# Side-chain substitutions in a minibinder against MraZ

A tryptophan on a helix, near a valine-rich strand, marks the site examined here on the transcriptional regulator MraZ from the Microgenomates group. All structures and changes in binding were computed by a model that assessed predicted interfaces, and none was measured.

Target sequence: MFLGKYEAALGEKKRITLPSKIVKYLTKQSVVIGKGFETCIYGYELGAWESSTRQYIDAPLLDKKARSVRRFIFSNSVVVPFDKQSRIVIPPFLIDYAGLSKEIIVVGSGDHFEIWDSLKWQKEWERLESIDE

Starting 88-residue minibinder: SEEEDEEDEEDEEDENDPFNEYTEEEEELLEAYWDDFAEFKAKALAAGDFEGFLAMMREFADKATELMKYIRKRQRERRRAWRAANGQ

Folding the sequences together gives this model.
Amino acid sequence: MFLGKYEAALGEKKRITLPSKIVKYLTKQSVVIGKGFETCIYGYELGAWESSTRQYIDAPLLDKKARSVRRFIFSNSVVVPFDKQSRIVIPPFLIDYAGLSKEIIVVGSGDHFEIWDSLKWQKEWERLESIDE
Amino acid sequence: SEEEDEEDEEDEEDENDPFNEYTEEEEELLEAYWDDFAEFKAKALAAGDFEGFLAMMREFADKATELMKYIRKRQRERRRAWRAANGQ
């Protein structure tokens, strides 16, 4: 289970170092990242990603909504290697989508984590604090 | 007599170890990995082959693991060679 908020930086080679609290729940030298539904990047352990997407793959052929969600998820997901220093290279299309600058925050979200631009996260956090429900 | 990687880990300088950076050849291998992945993604989307896409995601995770192992091995070899040349 991914928990907590962690500051990070986007390096010149478009790398970030994943927090140890995130990496310890990854079972391979890889992570699945993709476009979030907000302007962020989601991250999953491969097995968890497969489990979360299985329902859309097994949906009836005539389920148009499931087919559309399936295409969106698959077109935007990538398997990213991480090295001994827990660094990943973020593809440019995800940097652009999430609007990442140099200051990044990594947020645990239960069965996945999220990568945000720090300023955009701060606005999202303020919004969440103002919501009663 | 040396199961250990202590020569490898011995002076694992966090920020100052020049071998933490990838060589140009290693950067090219990473770029090739991305190019292959992008090509597969485009073909899988065009074909609508979702079970094939899942299988490829697993295959690319294996490729990622092997690539990172290879790069780490090259980093160790460079570090050893540098120490031999400068530790005499």

In the starting model, binder helix 2 lay along the target strand from Val78 to Pro81. Binder helix 3 covered the target's Trp49, Ile57 and Phe74 and extended toward its Lys84, while a binder loop faced target Arg15, Asp83 and Arg87. A script chose the substitutions, all in the binder, and each variant was built on the running best and compared with it.

## The binder loop and the target's helical patch

The p.Glu21Ile variant ranked level with the starting design, which remained the running best. Binder Glu21 had formed a salt bridge with target Arg15, whereas isoleucine made no persistent contact. This ion pair appeared dispensable, perhaps because binder Glu27 also paired with the same arginine.

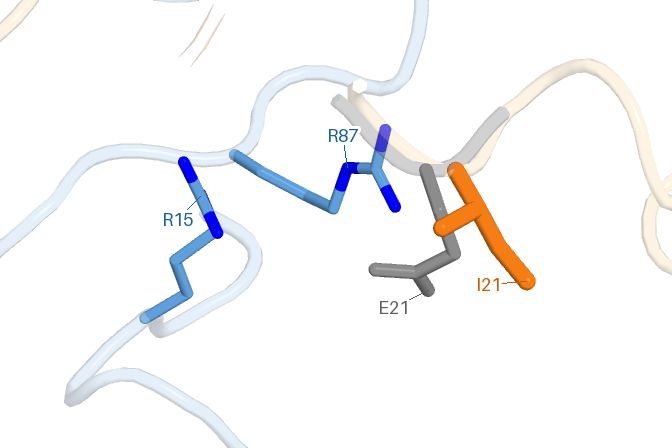
The p.Glu21Ile substitution near target Arg15 and Arg87, with the old side chain in gray, the new one in orange and target residues in blue. The close-ups each come from a single predicted structure, whose polar contacts are dashed; only those that persist from model to model count as bonds in the text.

In helix 3, p.Phe53Ser was predicted to be tolerated but brought no gain and was not retained. The phenylalanine had rested against target Trp49 and Phe74, and serine kept only the contact with Phe74. Although the patch is hydrophobic, it did not seem to require an aromatic ring at this position.

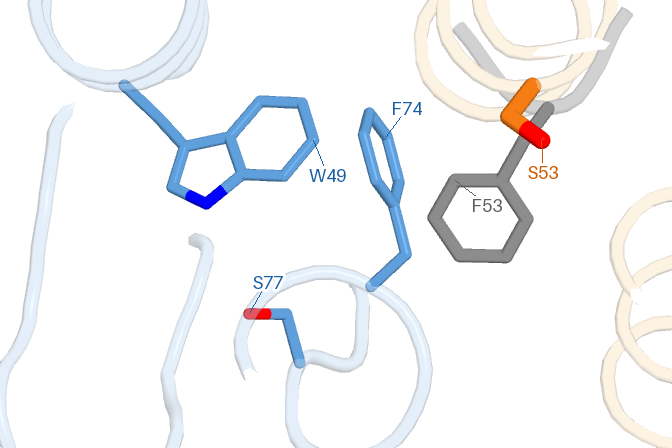
The p.Phe53Ser substitution with target Trp49, Phe74 and Ser77.

With p.Leu54Tyr, the modelled interaction got stronger, and this variant became the running best. Leucine had contacted target Trp49 and Ile57. Tyrosine preserved those contacts, extended to target Glu50, Arg54 and Phe74, and formed a hydrogen bond with target Thr53. A broad ring tipped with a hydroxyl probably suited a surface where nonpolar and polar side chains lie together.

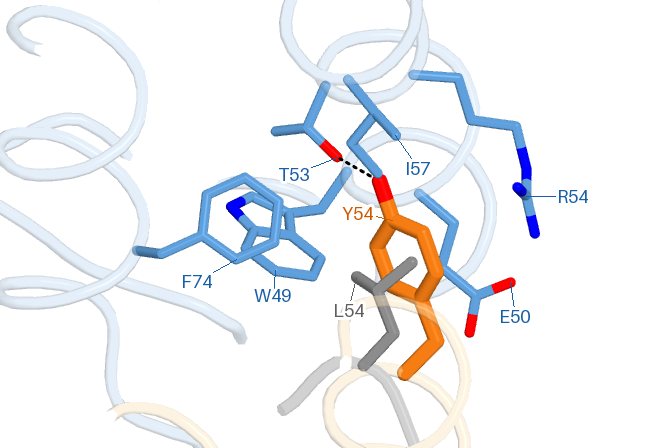
The p.Leu54Tyr substitution among target Trp49, Glu50, Thr53, Arg54, Ile57 and Phe74.

## The target strand and the surrounding rim

The p.Tyr33Lys variant ranked far lower than the running best and was discarded. Binder Tyr33 had hydrogen-bonded to the backbone of target Val79 and lain against Pro81, whereas lysine held no stable contact. Aromatic rings pack well on proline, and a flexible, charged chain was probably a poor replacement. New packing between binder Glu27 and target Lys13 did not compensate.

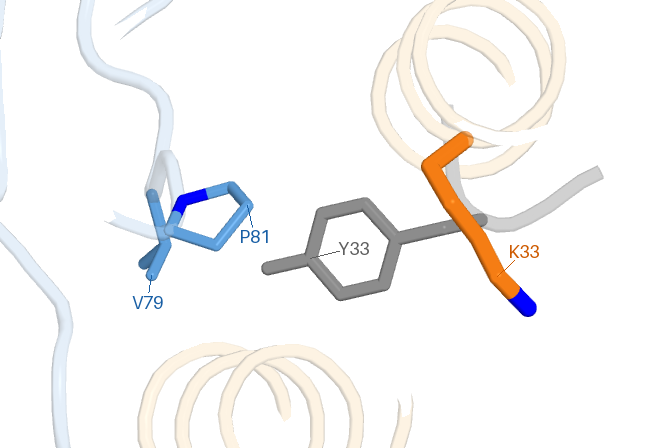
The p.Tyr33Lys substitution beside target Val79 and Pro81.

The p.Arg72Met variant underperformed in silico, so arginine was kept. Both side chains lay against target Lys84, and methionine removed a close approach between positive charges. That change would ordinarily be expected to help, so the contacts did not explain the result.

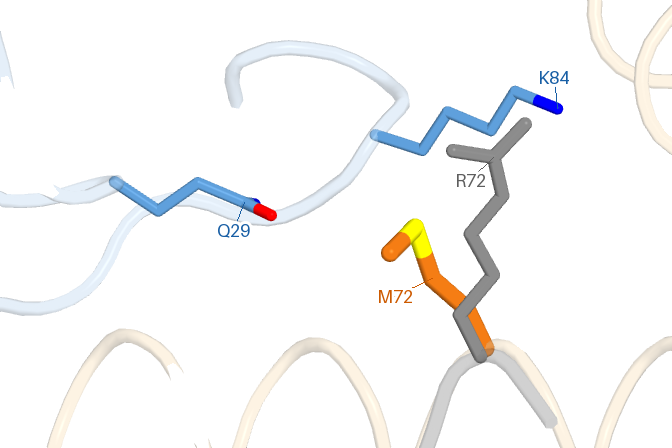
The p.Arg72Met substitution with target Gln29 and Lys84.

In helix 1, p.Glu12Tyr left the ranking essentially unchanged and was not adopted. Glutamate had only grazed target Lys84, and tyrosine found no lasting partner, consistent with a position outside the main interface. Packing between binder Asp62 and target Lys28 also disappeared, at no evident cost.

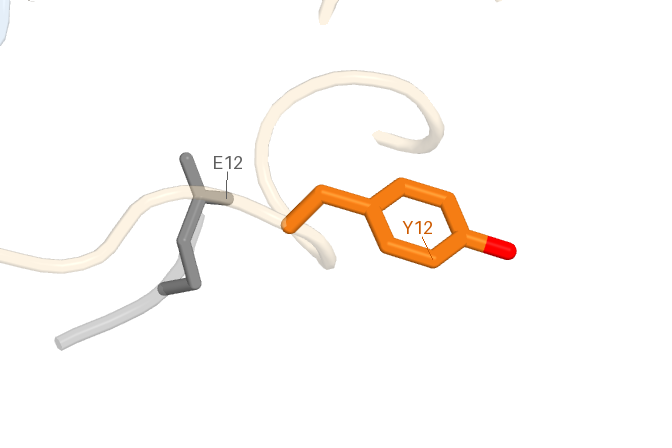
The p.Glu12Tyr substitution, with the old binder superposed on the new pose and no target residue near enough to draw.

The p.Asp36Glu variant ranked about the same as the running best, which stayed in place. Neither residue engaged the target consistently. Lengthening the side chain by a methylene group while preserving its charge presumably altered little at the interface.

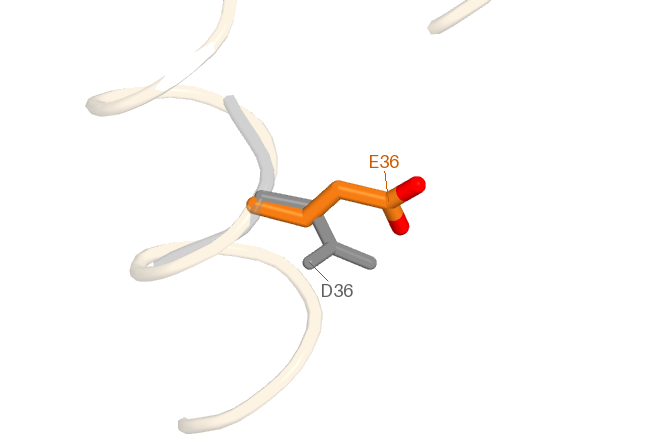
The p.Asp36Glu substitution, with no target residue close enough to be shown.

The modelled interaction got weaker with p.Lys41Glu, which was rejected. Binder Lys41 had donated hydrogen bonds to the backbone of target Ser75 and Ser77, while glutamate merely brushed the stretch from Phe74 to Ser77. A carboxylate cannot donate to backbone carbonyls as an ammonium group does, which may account for the decline. Elsewhere, binder Arg58 came close to the like-charged target Arg54, and binder Asp62 lost its packing against target Lys28.

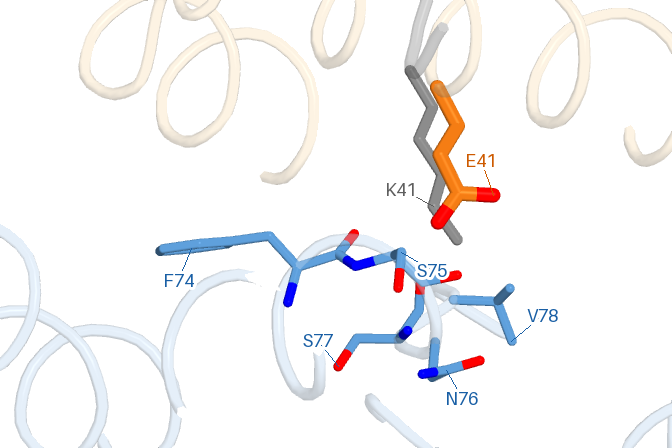
The p.Lys41Glu substitution alongside target residues Phe74 to Val78.

## Helix 3 near target Gln29 and Pro81

The p.Lys69Arg substitution was predicted to be neutral and was not carried forward. Lysine and arginine each made only glancing contact with target Gln29. The charge was conserved, and the larger guanidinium group apparently found nothing further to engage.

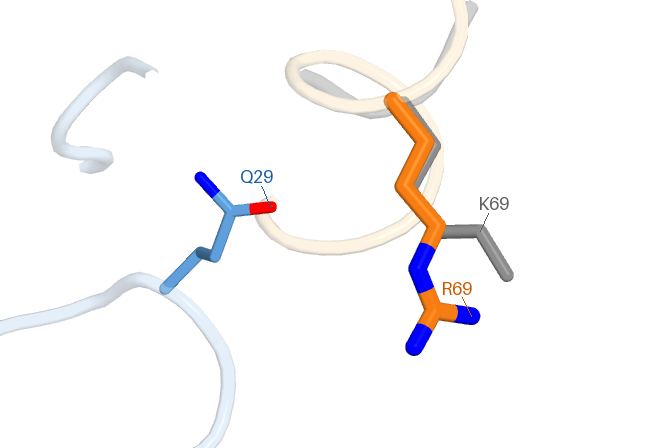
The p.Lys69Arg substitution near target Gln29.

The p.Ala64Pro substitution was predicted to be severely damaging, and alanine was retained. Binder Ala64 had sat against target Pro81, but the variant could not be placed reliably on the target, so its contacts were unknown. Proline lacks the amide hydrogen needed within a helix and may have distorted helix 3 where it met the target strand.

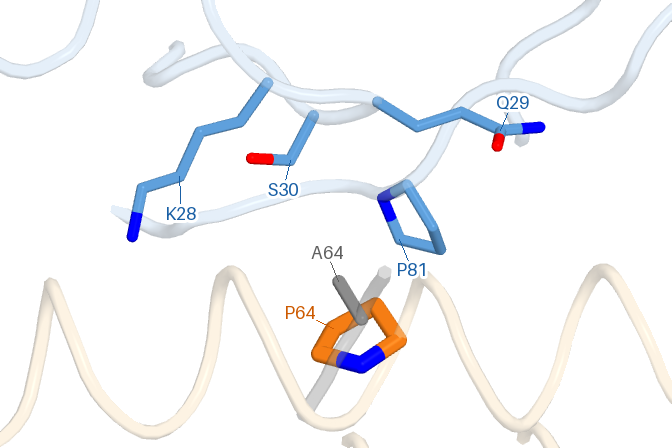
The p.Ala64Pro substitution with target Lys28, Gln29, Ser30 and Pro81.

The p.Met68Leu variant ranked much worse and was set aside. Methionine had contacted target Pro81, Phe82 and Asp83. Leucine kept these partners and added target Gln29, while binder Met57 gained contact with target Leu46, so the contacts offered no clear reason for the large drop. One possibility is that branched leucine fitted this surface less comfortably than flexible, unbranched methionine.

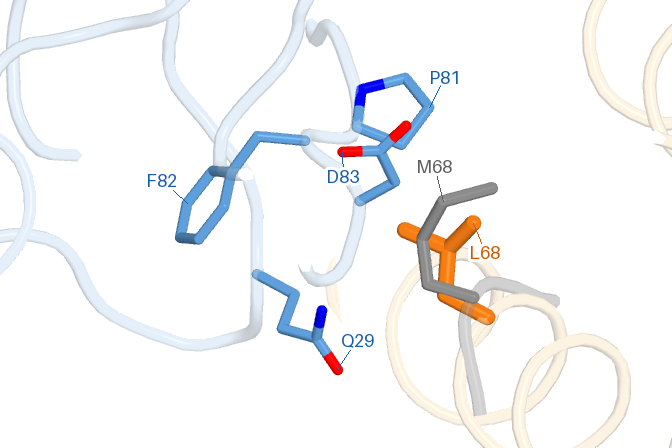
The p.Met68Leu substitution against target Gln29, Pro81, Phe82 and Asp83.

## Aromatic positions across the binding face

With p.Phe37Asn, the modelled interaction got much weaker, and the running best was unchanged. The phenylalanine ring had covered target Val78 and Val79, and asparagine exchanged that packing for a hydrogen bond to the Val79 backbone. Nonpolar coverage of the valines appeared to be worth considerably more than the new polar bond.

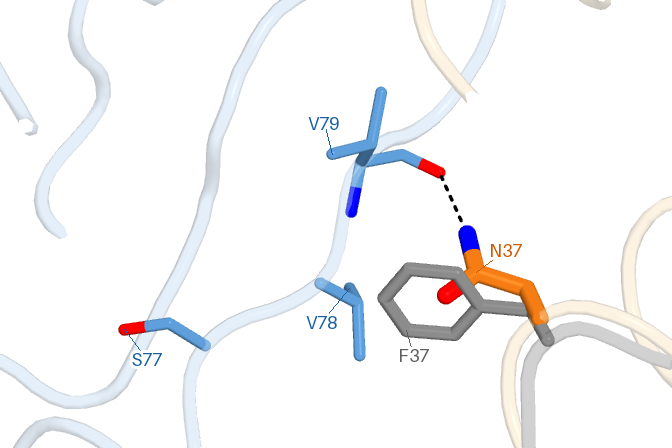
The p.Phe37Asn substitution beside target Ser77, Val78 and Val79.

The loop substitution p.Tyr22Gln made no appreciable difference to the ranking and was not kept. Tyrosine had both leaned on and hydrogen-bonded to target Asp83, whereas glutamine scarcely reached target Lys13 and Asp83. The lost contacts seemed to contribute little, as is common where water can replace a hydrogen-bonding partner.

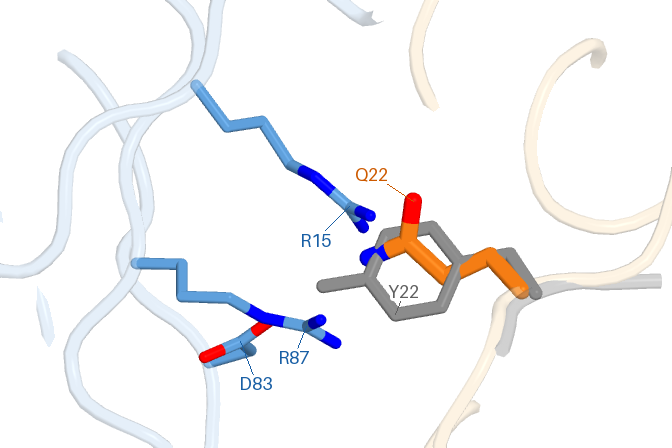
The p.Tyr22Gln substitution with target Arg15, Asp83 and Arg87.

The p.Tyr54Asn variant ranked lower, so the tyrosine introduced earlier stayed. Asparagine lost the hydrogen bond to target Thr53 and only skimmed the patch around Trp49, Ile57 and Phe74. Binder Trp34 also lost contact with target Val78. Together with the leucine comparison, this suggested that position 54 benefited from reach and packing area, which a short polar side chain could not supply.

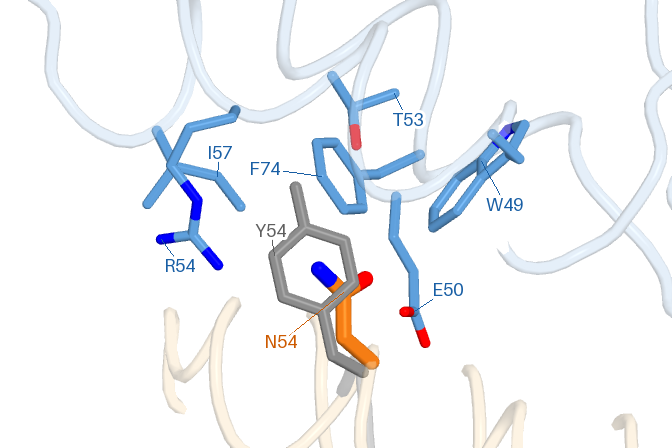
The p.Tyr54Asn substitution among target Trp49, Glu50, Thr53, Arg54, Ile57 and Phe74.

In silico, p.Tyr33Ser underperformed the running best and was dropped. Serine kept neither the hydrogen bond to target Val79 nor the packing against Pro81, suggesting that a hydroxyl was of little use without the ring to position it. Binder Trp34 also shifted from target Val80 to Val89, and binder Asp62 no longer lay against target Lys28. Both replacements of binder Tyr33 thus lost its contacts, though the predicted penalty was larger for lysine.

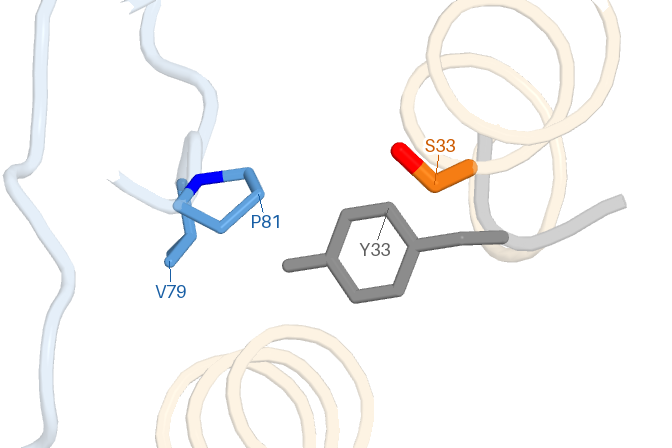
The p.Tyr33Ser substitution beside target Val79 and Pro81.

The p.Trp34Met variant outperformed the running best in silico and replaced it. Tryptophan had contacted target Val78, Val80 and Pro91, whereas methionine touched only Val80. However, binder Leu30 gained packing against target Pro81, as did binder Phe37 against target Ser77, while the salt bridge from binder Glu21 to target Arg15 was lost. The slimmer side chain may have allowed its helix 2 neighbours to settle more closely on the strand.

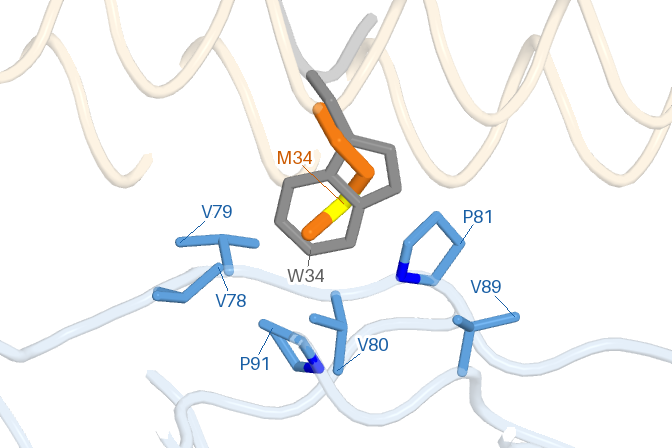
The p.Trp34Met substitution with target Val78 to Pro81, Val89 and Pro91.

## Helix 2 and the preceding loop

The p.Leu30Val variant ranked on a par with the new running best and was not adopted. Leucine had rested on target Pro81 and Val89, while the shorter valine made only marginal contact with target Arg15 and Val89. The salt bridge between binder Glu27 and target Lys13 also disappeared. This tolerance suggested that binder Leu30 packing alone did not explain the preceding gain.

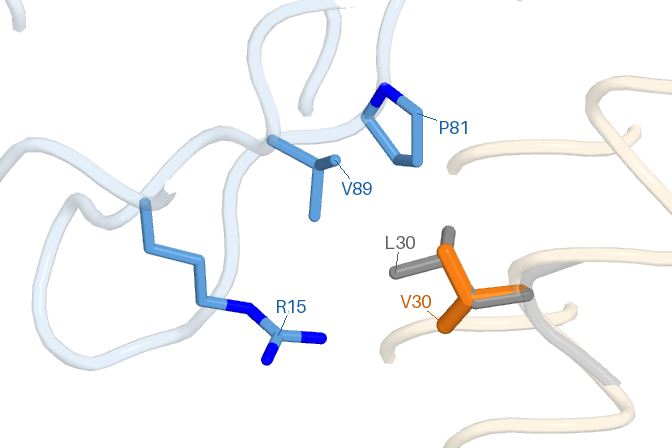
The p.Leu30Val substitution near target Arg15, Pro81 and Val89.

The p.Asn20Asp substitution was predicted to be tolerated, without displacing the running best. Both residues contacted and hydrogen-bonded to target Gln85, and both bonded through their backbone to target Arg87. The similar shapes probably preserved this arrangement, and the added negative charge brought no evident advantage.

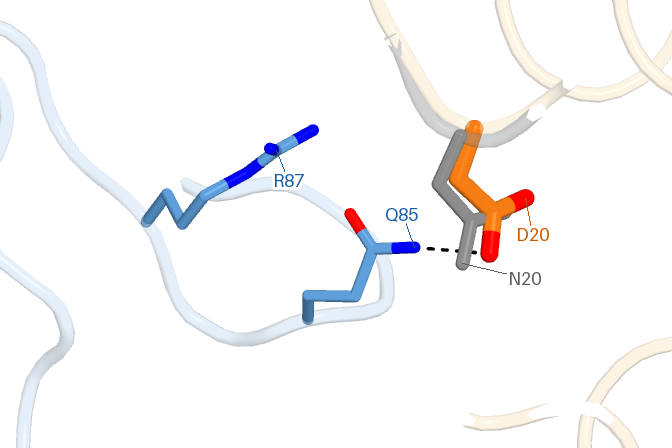
The p.Asn20Asp substitution with target Gln85 and Arg87.

## The interface as a whole

The best design overall carried p.Leu54Tyr and p.Trp34Met. It ranked far higher than the starting design, and its interface was predicted with confidence.

Final sequence: SEEEDEEDEEDEEDENDPFNEYTEEEEELLEAYMDDFAEFKAKALAAGDFEGFYAMMREFADKATELMKYIRKRQRERRRAWRAANGQ

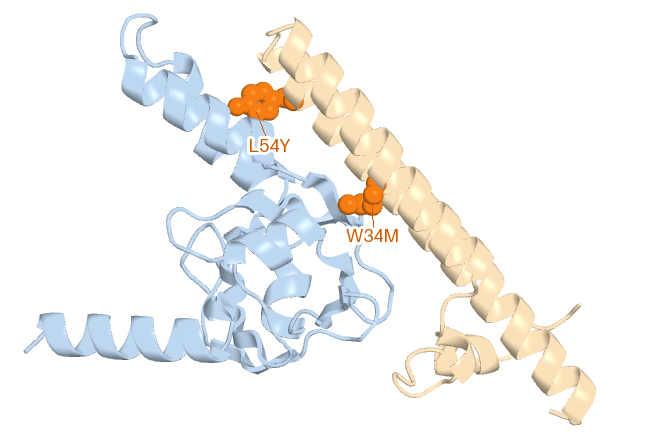
The whole final complex, with the target in pale blue, the binder in pale orange and side chains that differ from the start as orange spheres.

Along the target strand from Val78 to Pro81, the predictions favored closely fitted, largely nonpolar binder side chains. These were a tyrosine at position 33 to reach both backbone and proline, a phenylalanine at 37 to cover the valines, and methionine in preference to tryptophan at 34. From helix 3, alanine at 64 and methionine at 68 completed the packing around target Pro81. On the patch around target Trp49, the preferred residue at binder position 54 was tyrosine, which combined broad packing with a hydrogen bond. Binder Lys41, a donor to the target backbone, and binder Arg72 were each favored over the one alternative tried.

The predictions argued against short polar or charged replacements for the rings at binder positions 33, 37 and 54, and against glutamate at 41, proline at 64, leucine at 68 and methionine at 72. Binder positions 12, 20, 21, 22, 30, 36, 53 and 69 accepted the substitutions tested. Overall, the fit of particular side chains on the strand and helical patch appeared to matter more to predicted binding than contacts made by the binder loop.